Engineer: Which surface of the target does this antibody Fv cover?

Analyst: The target is an Imm1 family immunity protein from Archangium sp., possibly just one domain of it. The light chain lies across its strands and neighbouring loops, while the heavy chain meets the C-terminal stretch and an adjacent loop. All structures and binding outcomes here are computed predictions, not measurements.

Engineer: The target sequence is: MTVVKRLIEECWEGVRNLECVRENPDPLDVAQAIRRLDQRRHTLVALEADSEAHMLVGGGNGDYVISATLDGLTFLNLVTAPVHQRDVKVVVGGQDGLYAPHLIIAQDAALKAALTFTERGQLDPRFRWESR

The starting design is: VH: DVQLQESGPSLVKPSQTLSLTCSVTGDSITSDAWSWIRKFPGNRLEYMGFVSDRGSKTYNPSLKSRISITRDTSKNQYYLDLNSVTTEDTATYYCANEERGYWGQGTLVTVSA VL: DIVLTQSPATLSVTPGNSVSLSCRASQSLLKFLHWYQQKSHESPRLLIKYASKRLSGIPSRFSGSGSGTDFTLSINSVETEDFGMYFCQQNFLPFATFGGGTKLEIK

Backbone model:
């Protein structure tokens, strides 16, 4: 039994935004949703618990941005040692945004952080989290 | 209880730098992120930027060439510097942790010759 | 940047009547849209989080709905203390933005 109760992803068909909701997703559902992120058809995944806790994963194609809250009051970004020299364009929710290099997360880290949150309702302690 | 209080000049001349201080009591500024938000005379709100719990800064792209947000953890204060102001920067400036519902009282800064 | 478009700009209402305020987003926010109230000479006050979650201490006459790009704040039986500005706000990546606001005023 996982802590995440709802998996929400969007699917863009041109200018149309379709939201798909899965109740009680398993970890495979979450991993597949994150792997589907491509900055075009799929640009945002939300993982919701019954509590105030949630995680958002945006982007795709190797460049991900991750935000989370455990209490609905403090919001945190997953951060990393930057590998990019300049701000990176990432599509989230169907729109381009420019993100600082330390906010750009690789797929493996995004998957690990999302799975830890899905299974345990926790921010993965192997990574750094920065308030926003 | 967490309290935020803005301080600084109420009048700034065009082309000068607008500098404000936010004093935070009841919580450490290293425990969360702290923002500057302004309200223009027409009641429009603009999010200017924030400093994170680790000291990193994120700025509104429209202001990025002119804005600096810094902090002094020993004084539990954070600061706004807005360079090269014009009359369009006349606004009420708030320091805030808006997601937690904490706002200063706001300070009106008028930019006028 | 995420643009939030609020309508109408001004809404005149007689106390006791009900109103709805609109907020439209330039990108999908899913449910991650919040509503603030600001009365004259006061700091903004958070009313609704996550489109529909009313905060503790906020009167039950306030409610929110919507998802994706279209959101609504409803006030049933407006009271005289409700007049003021209402803003929608998103705290999505990379940083927060506010709508242009709706002024609720007495008719």
């Amino acid at each position: 039994m996982t802590v995440v109760k709802r998996l929400i992803e969007e699917c863009w068909e041109g200018v149309r935004n379709l939201e798909c909701v899965r109740e009680n997703p398993d970890p495979l559902d979450v991993a597949q949703a994150i792997r589907r992120l491509d900055q075009r058809r799929h640009t945002l995944v939300a993982l919701e618990a019954d509590s105030e806790a949630h995680m958002l994963v945006g982007g795709g194609n190797g460049d991900y941005v991750i935000s989370a809250t455990l209490d609905g009051l403090t919001f945190l970004n997953l951060v990393t040692a930057p590998v990019h020299q300049r701000d990176v364009k990432v599509v989230v929710g169907g729109q381009d945004g420019l993100y600082a290099p330390h906010l750009i997360i690789a797929q493996d880290a995004a998957l690990k952080a999302a799975l830890t949150f899905t299974e345990r309702g926790q921010l993965d302690p192997r990574f750094r989290w920065e308030s926003r | 209880d967490v309290q935020l209080q803005e301080s600084g000049p109420s009048l700034v001349k065009p082309s000068q730098t607008l500098s404000l201080t936010c004093s935070v009591t009841g919580d450490s500024i290293t425990s969360d992120a702290w923002s500057w938000i302004r309200k223009f005379p027409g009641n429009r709100l603009e999010y200017m930027g924030f400093v994170s719990d680790r000291g990193s800064k994120t700025y509104n792209p429209s202001l990025k060439s002119r804005i600096s947000i810094t902090r002094d953890t020993s004084k539990n204060q954070y600061y706004l510097d807005l360079n090269s102001v014009t009359t369009e920067d006349t606004a009420t400036y708030y320091c805030a942790n808006e997601e937690r519902g904490y706002w200063g009282q706001g300070t009106l800064v008028t930019v006028s010759a | 940047d995420i643009v939030l478009t609020q309508s109408p700009a001004t809404l005149s209402v007689t106390p006791g009547n009900s109103v709805s305020l609109s907020c439209r987003a330039s990108q999908s926010l899913l449910k991650f849209l919040h509503w603030y109230q600001q009365k004259s000479h006061e700091s903004p006050r958070l009313l609704i989080k996550y489109a529909s979650k009313r905060l503790s201490g906020i009167p039950s006459r306030f409610s929110g709905s919507g998802s994706g790009t279209d959101f609504t704040l409803s006030i049933n039986s407006v009271e005289t203390e409700d007049f003021g500005m209402y803003f929608c706000q998103q705290n999505f990546l990379p940083f927060a933005t506010f709508g242009g606001g709706t002024k609720l005023e007495i008719k």

Numbering runs sequentially along each chain. H: and L: mark the binder's heavy and light chains, and target residues have no prefix. In CDR-H1, H:D32 hydrogen-bonds to T74. Does H:D32G make the association less stable?

Analyst: Yes, it is predicted to be far less stable, and no reliable bound arrangement emerges. Glycine removes the bonding side chain and may also loosen the loop. The starting sequence remains the working design.

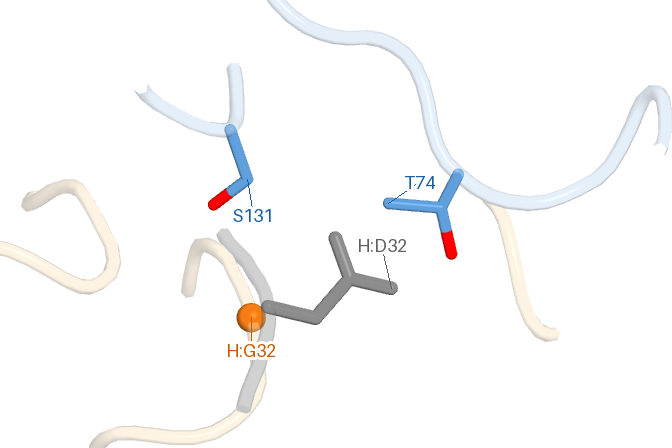
H:D32G near T74 and S131, with the old side chain gray, the new one orange and target residues blue. The close-ups each come from a single predicted structure, whose polar contacts are dashed; the text counts only contacts that most of the models share.

Engineer: L:F32 in CDR-L1 rests against A46, H54 and L56. Could L:F32L boost binding?

Analyst: No, predicted binding stays about level, and the swap is not kept. Leucine retains only L56, and neighbouring L:K31 loses its salt bridge to E48, while L:N91 gains a hydrogen bond to R132. These changes may roughly cancel.

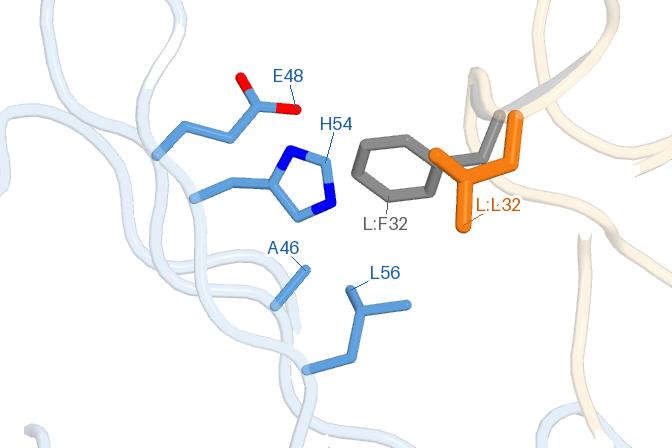
L:F32L beside A46, E48, H54 and L56.

Engineer: L:F92 in CDR-L3 sits against L44, L56 and V92. Can you tell me whether L:F92W damages the interface?

Analyst: Yes, predicted binding suffers badly. The variant has no dependable pose, so I can only infer that tryptophan's larger ring system is too bulky for this hydrophobic patch.

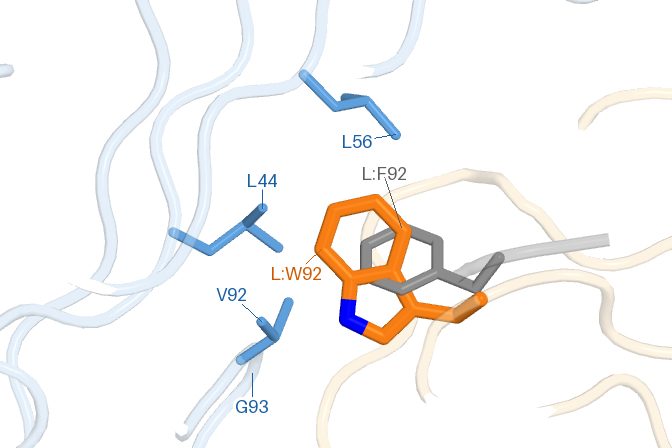
L:F92W laid onto the earlier design's pose, with L44, L56, V92 and G93.

Engineer: L:P94, in the same loop, touches Y99. What would you anticipate from L:P94L?

Analyst: Essentially no change in predicted binding. Leucine still meets Y99. L:L93 trades its own Y99 contact for L56 and V92, and H:S52 loses its hydrogen bond to E130. That looks like a reshuffle without net gain, and the working design stands.

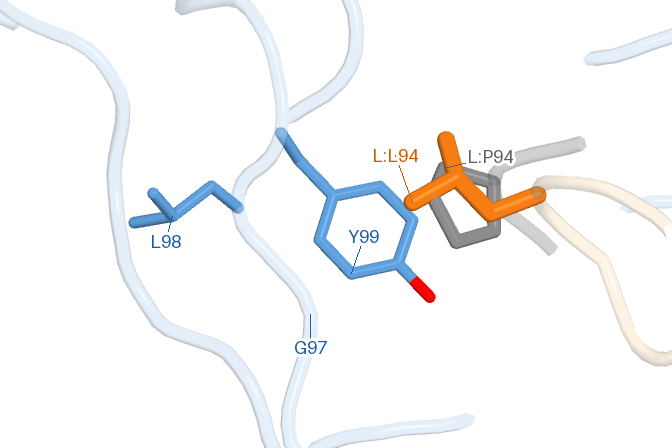
L:P94L next to G97, L98 and Y99.

Engineer: H:R54 in CDR-H2 hydrogen-bonds to the W129 backbone and lies against E130, close to the like-charged R128. Does H:R54F make the association less stable?

Analyst: Yes, the prediction is much worse, with no trustworthy pose. Phenylalanine removes the charge repulsion but cannot hydrogen-bond, and it may be too nonpolar for a spot between charged residues.

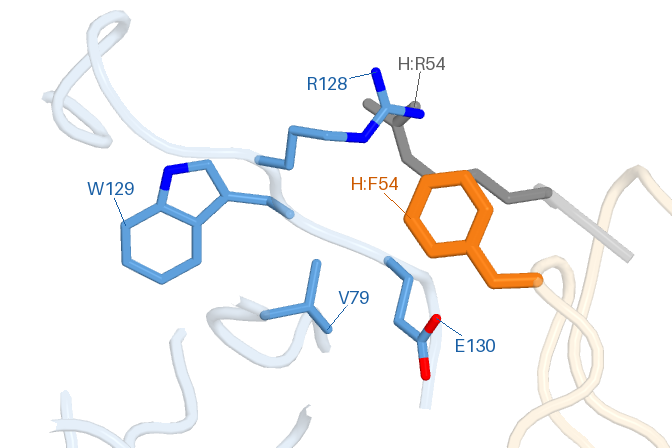
H:R54F with V79, R128, W129 and E130.

Engineer: L:L93 in CDR-L3 nestles against V65, S67 and Y99. Could L:L93E boost binding?

Analyst: No, it likely reduces binding sharply, and the modelled complex becomes uncertain. Glutamate would put a charge where leucine makes largely nonpolar contact, and shedding its water there is probably costly.

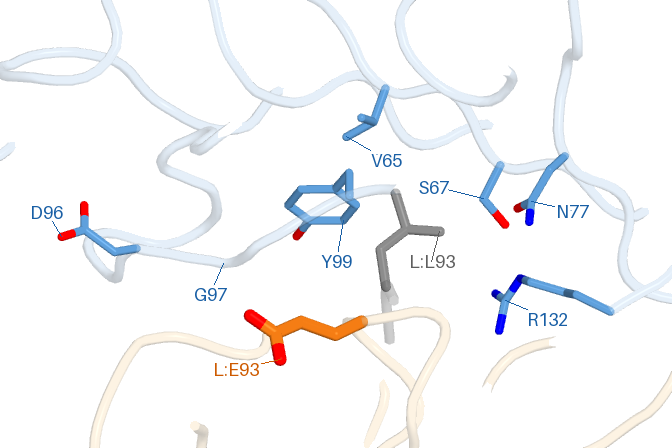
L:L93E laid onto the earlier design's pose, among V65, S67, N77, D96, G97, Y99 and R132.

Engineer: H:S56 in CDR-H2 hydrogen-bonds to E130. Would H:S56A damage the interface?

Analyst: Yes, binding is expected to suffer heavily, and no convincing pose remains. Alanine differs only by the missing hydroxyl, which suggests that E130 needs a hydrogen-bond donor here.

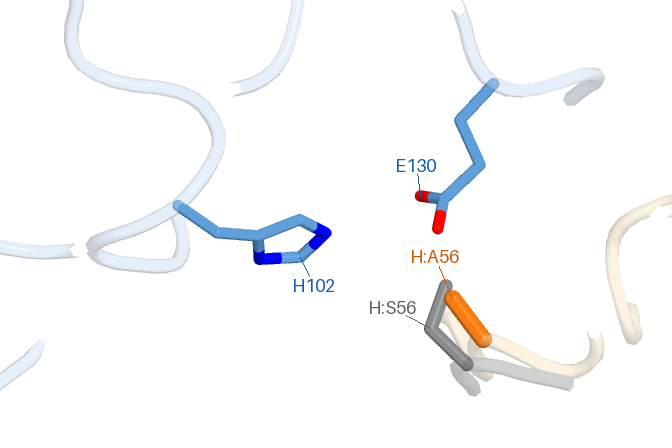
H:S56A laid onto the earlier design's pose, near H102 and E130.

Engineer: H:R100 in CDR-H3 leans on L73. What would you expect from H:R100L?

Analyst: A steep predicted decline, without a reliable pose. Leucine might seem a natural partner for L73, so the old contact doesn't explain this. Arginine's reach or charged tip may matter.

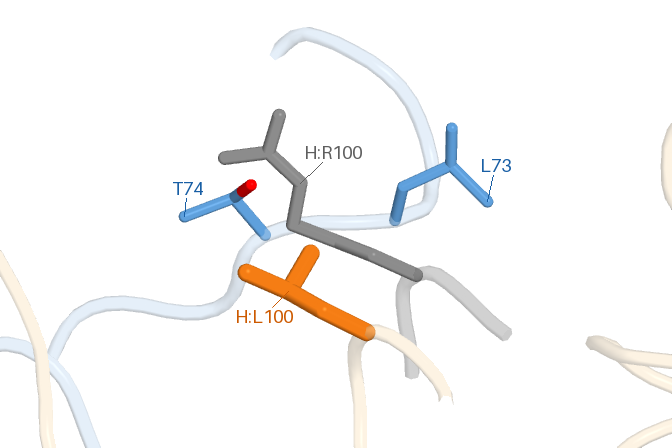
H:R100L beside L73 and T74.

Engineer: Take that same arginine against L73. Does H:R100Y make the association less stable?

Analyst: Yes, far less stable by prediction, and again the binder has no settled placement. Neither an aliphatic nor an aromatic side chain substitutes, which points to arginine's charge or flexibility. The working design is still the starting sequence.

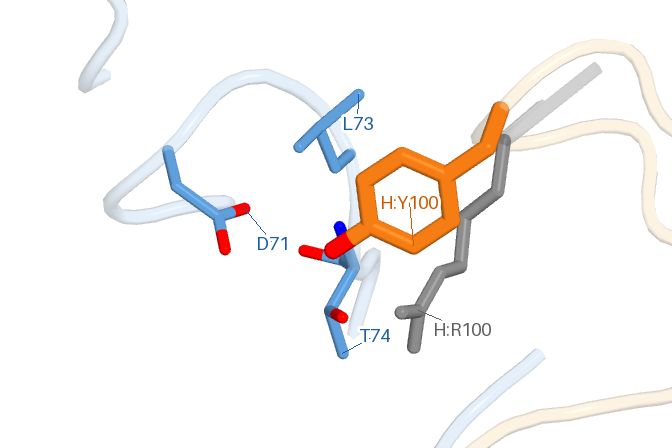
H:R100Y laid onto the earlier design's pose, with D71, L73 and T74.

Engineer: This variant combines H:S56N and H:T58Y in CDR-H2 with H:E99S in CDR-H3. H:S56 bonds to E130, H:T58 has no steady target contact, and H:E99 touches F75. Could they boost binding?

Analyst: Yes, they likely do, and this becomes the working design. H:N56 keeps a hydrogen bond to E130 and now packs against it too. H:Y58 reaches H102 and E130, making both close contact and hydrogen bonds. H:S99 keeps F75 and bonds to the L73 backbone. Extra donors around E130 could help, as could removing a charge beside F75, but no swap can be credited alone.

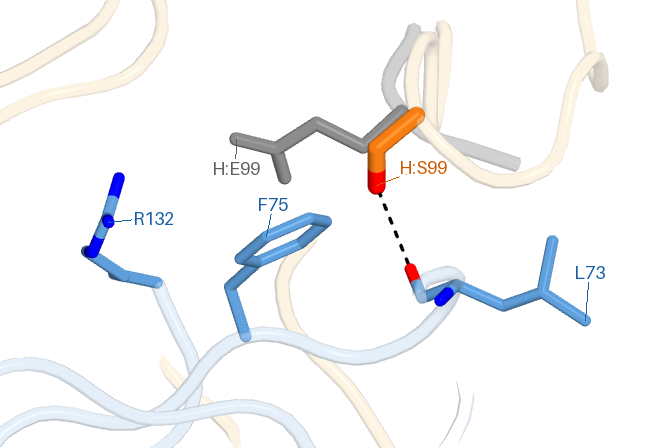
H:E99S with L73, F75 and R132.

Engineer: Now take H:F50Y and H:D53N in CDR-H2, together with H:R100F. H:F50 lies against R132, H:D53 hydrogen-bonds to the side chain and backbone of S131, and H:R100 touches L73. Do these damage the interface?

Analyst: Yes, predicted binding falls far below the working design, with no credible pose. Given the other replacements of H:R100, losing that arginine is a plausible cause, but the three effects can't be separated. None is carried forward.

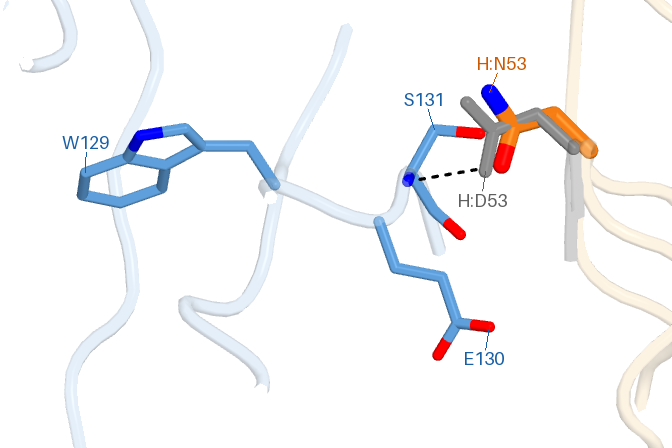
H:D53N near W129, E130 and S131.

Engineer: In the working design, L:F92 contacts L44 and L56. What would you anticipate from L:F92L?

Analyst: About the same predicted binding, so phenylalanine stays. Leucine only grazes those two residues. Set beside the tryptophan variant, this suggests that the site tolerates a smaller hydrophobic side chain more readily than a larger one.

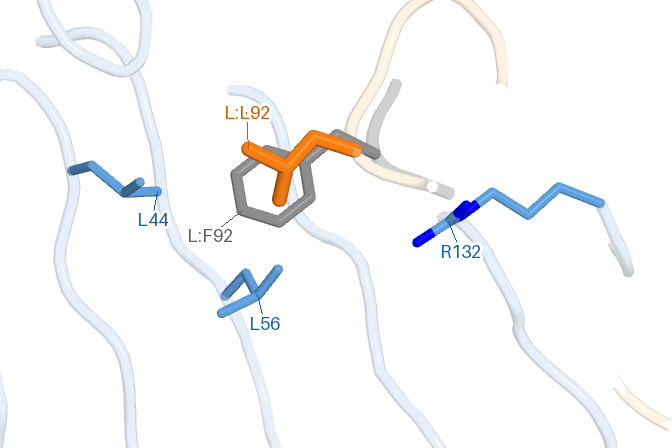
L:F92L with L44, L56 and R132.

Engineer: L:P94 now only brushes L98 and Y99. Does L:P94I make the association less stable?

Analyst: No, it is predicted to become more stable, and the swap joins the working design. Isoleucine packs against Y99 and L103. The backbones of L:F92 and L:L93 gain hydrogen bonds to R132, and L:L93 exchanges V65 for V92. Isoleucine's branching near the backbone may seat the loop better than leucine's shape does, though the leucine variant has a different heavy chain, so the comparison is imperfect.

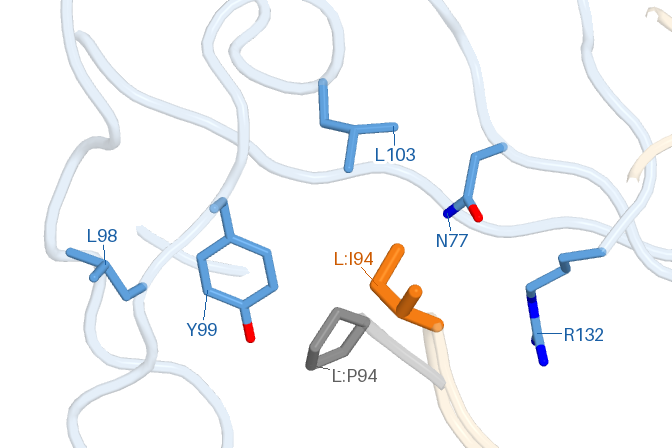
L:P94I among N77, L98, Y99, L103 and R132.

Engineer: In this working design, H:R54 lies against E130 and remains near R128. Could H:R54Y boost binding?

Analyst: Yes, a gain is predicted, and the swap is kept. Tyrosine spreads across V79, R128, W129 and E130, with the like-charge pairing gone. H:N56 gains a hydrogen bond and packing with H102, and H:Y58 reaches L103. Meanwhile H:D32 loses its bond to T74, and the backbones of H:A33 and H:D53 lose theirs to S131.

Broader packing with less repulsion is a plausible reason, yet phenylalanine could offer both and fares poorly in the starting design. Tyrosine's hydroxyl may suit these polar surroundings, or the intervening swaps may make a ring acceptable.

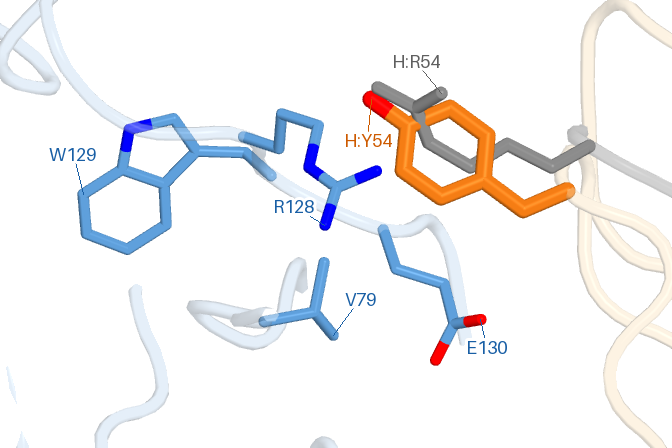
H:R54Y against V79, R128, W129 and E130.

Engineer: Which design is best overall?

Analyst: This last one, carrying H:R54Y, H:S56N, H:T58Y, H:E99S and L:P94I. Its predicted binding is far better than the start's, and its interface is modelled with confidence.

Its sequence is: VH: DVQLQESGPSLVKPSQTLSLTCSVTGDSITSDAWSWIRKFPGNRLEYMGFVSDYGNKYYNPSLKSRISITRDTSKNQYYLDLNSVTTEDTATYYCANESRGYWGQGTLVTVSA VL: DIVLTQSPATLSVTPGNSVSLSCRASQSLLKFLHWYQQKSHESPRLLIKYASKRLSGIPSRFSGSGSGTDFTLSINSVETEDFGMYFCQQNFLIFATFGGGTKLEIK

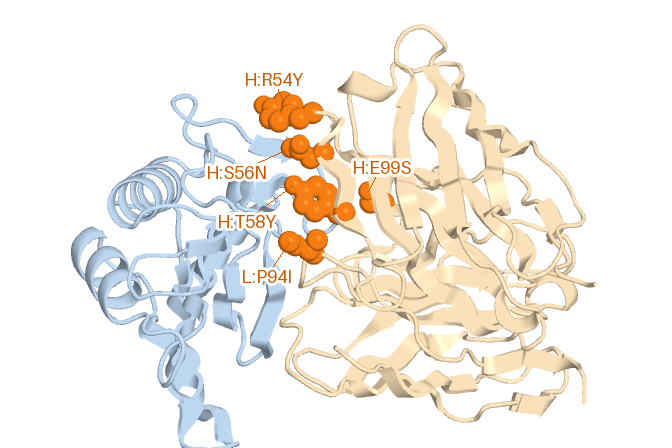
The final complex, with the target pale blue, the binder pale orange and side chains that differ from the start as orange spheres.

Engineer: What does this target want from a binder?

Analyst: The predictions favor hydrogen-bond donors around E130, supplied by H:S52, H:N56 and H:Y58, with the latter two also reaching H102. Alongside, H:Y54 covers V79 and R128 to E130, H:D53 bonds to S131, and H:F50 and the CDR-L3 backbone hold R132.

On the light chain, they favor moderately sized hydrophobic side chains: phenylalanine or leucine at L:32 and L:92, leucine at L:93, and isoleucine at L:94 against Y99. By the loop from L73 to F75, the best design has a small polar H:S99 and retains H:R100, which ends up against T74.

They argue against tryptophan at L:92, glutamate at L:93, losing the donor at H:56, and hydrophobic or aromatic replacements for H:R100. Glycine at H:32 and phenylalanine at H:54 are also disfavored, at least in the starting design.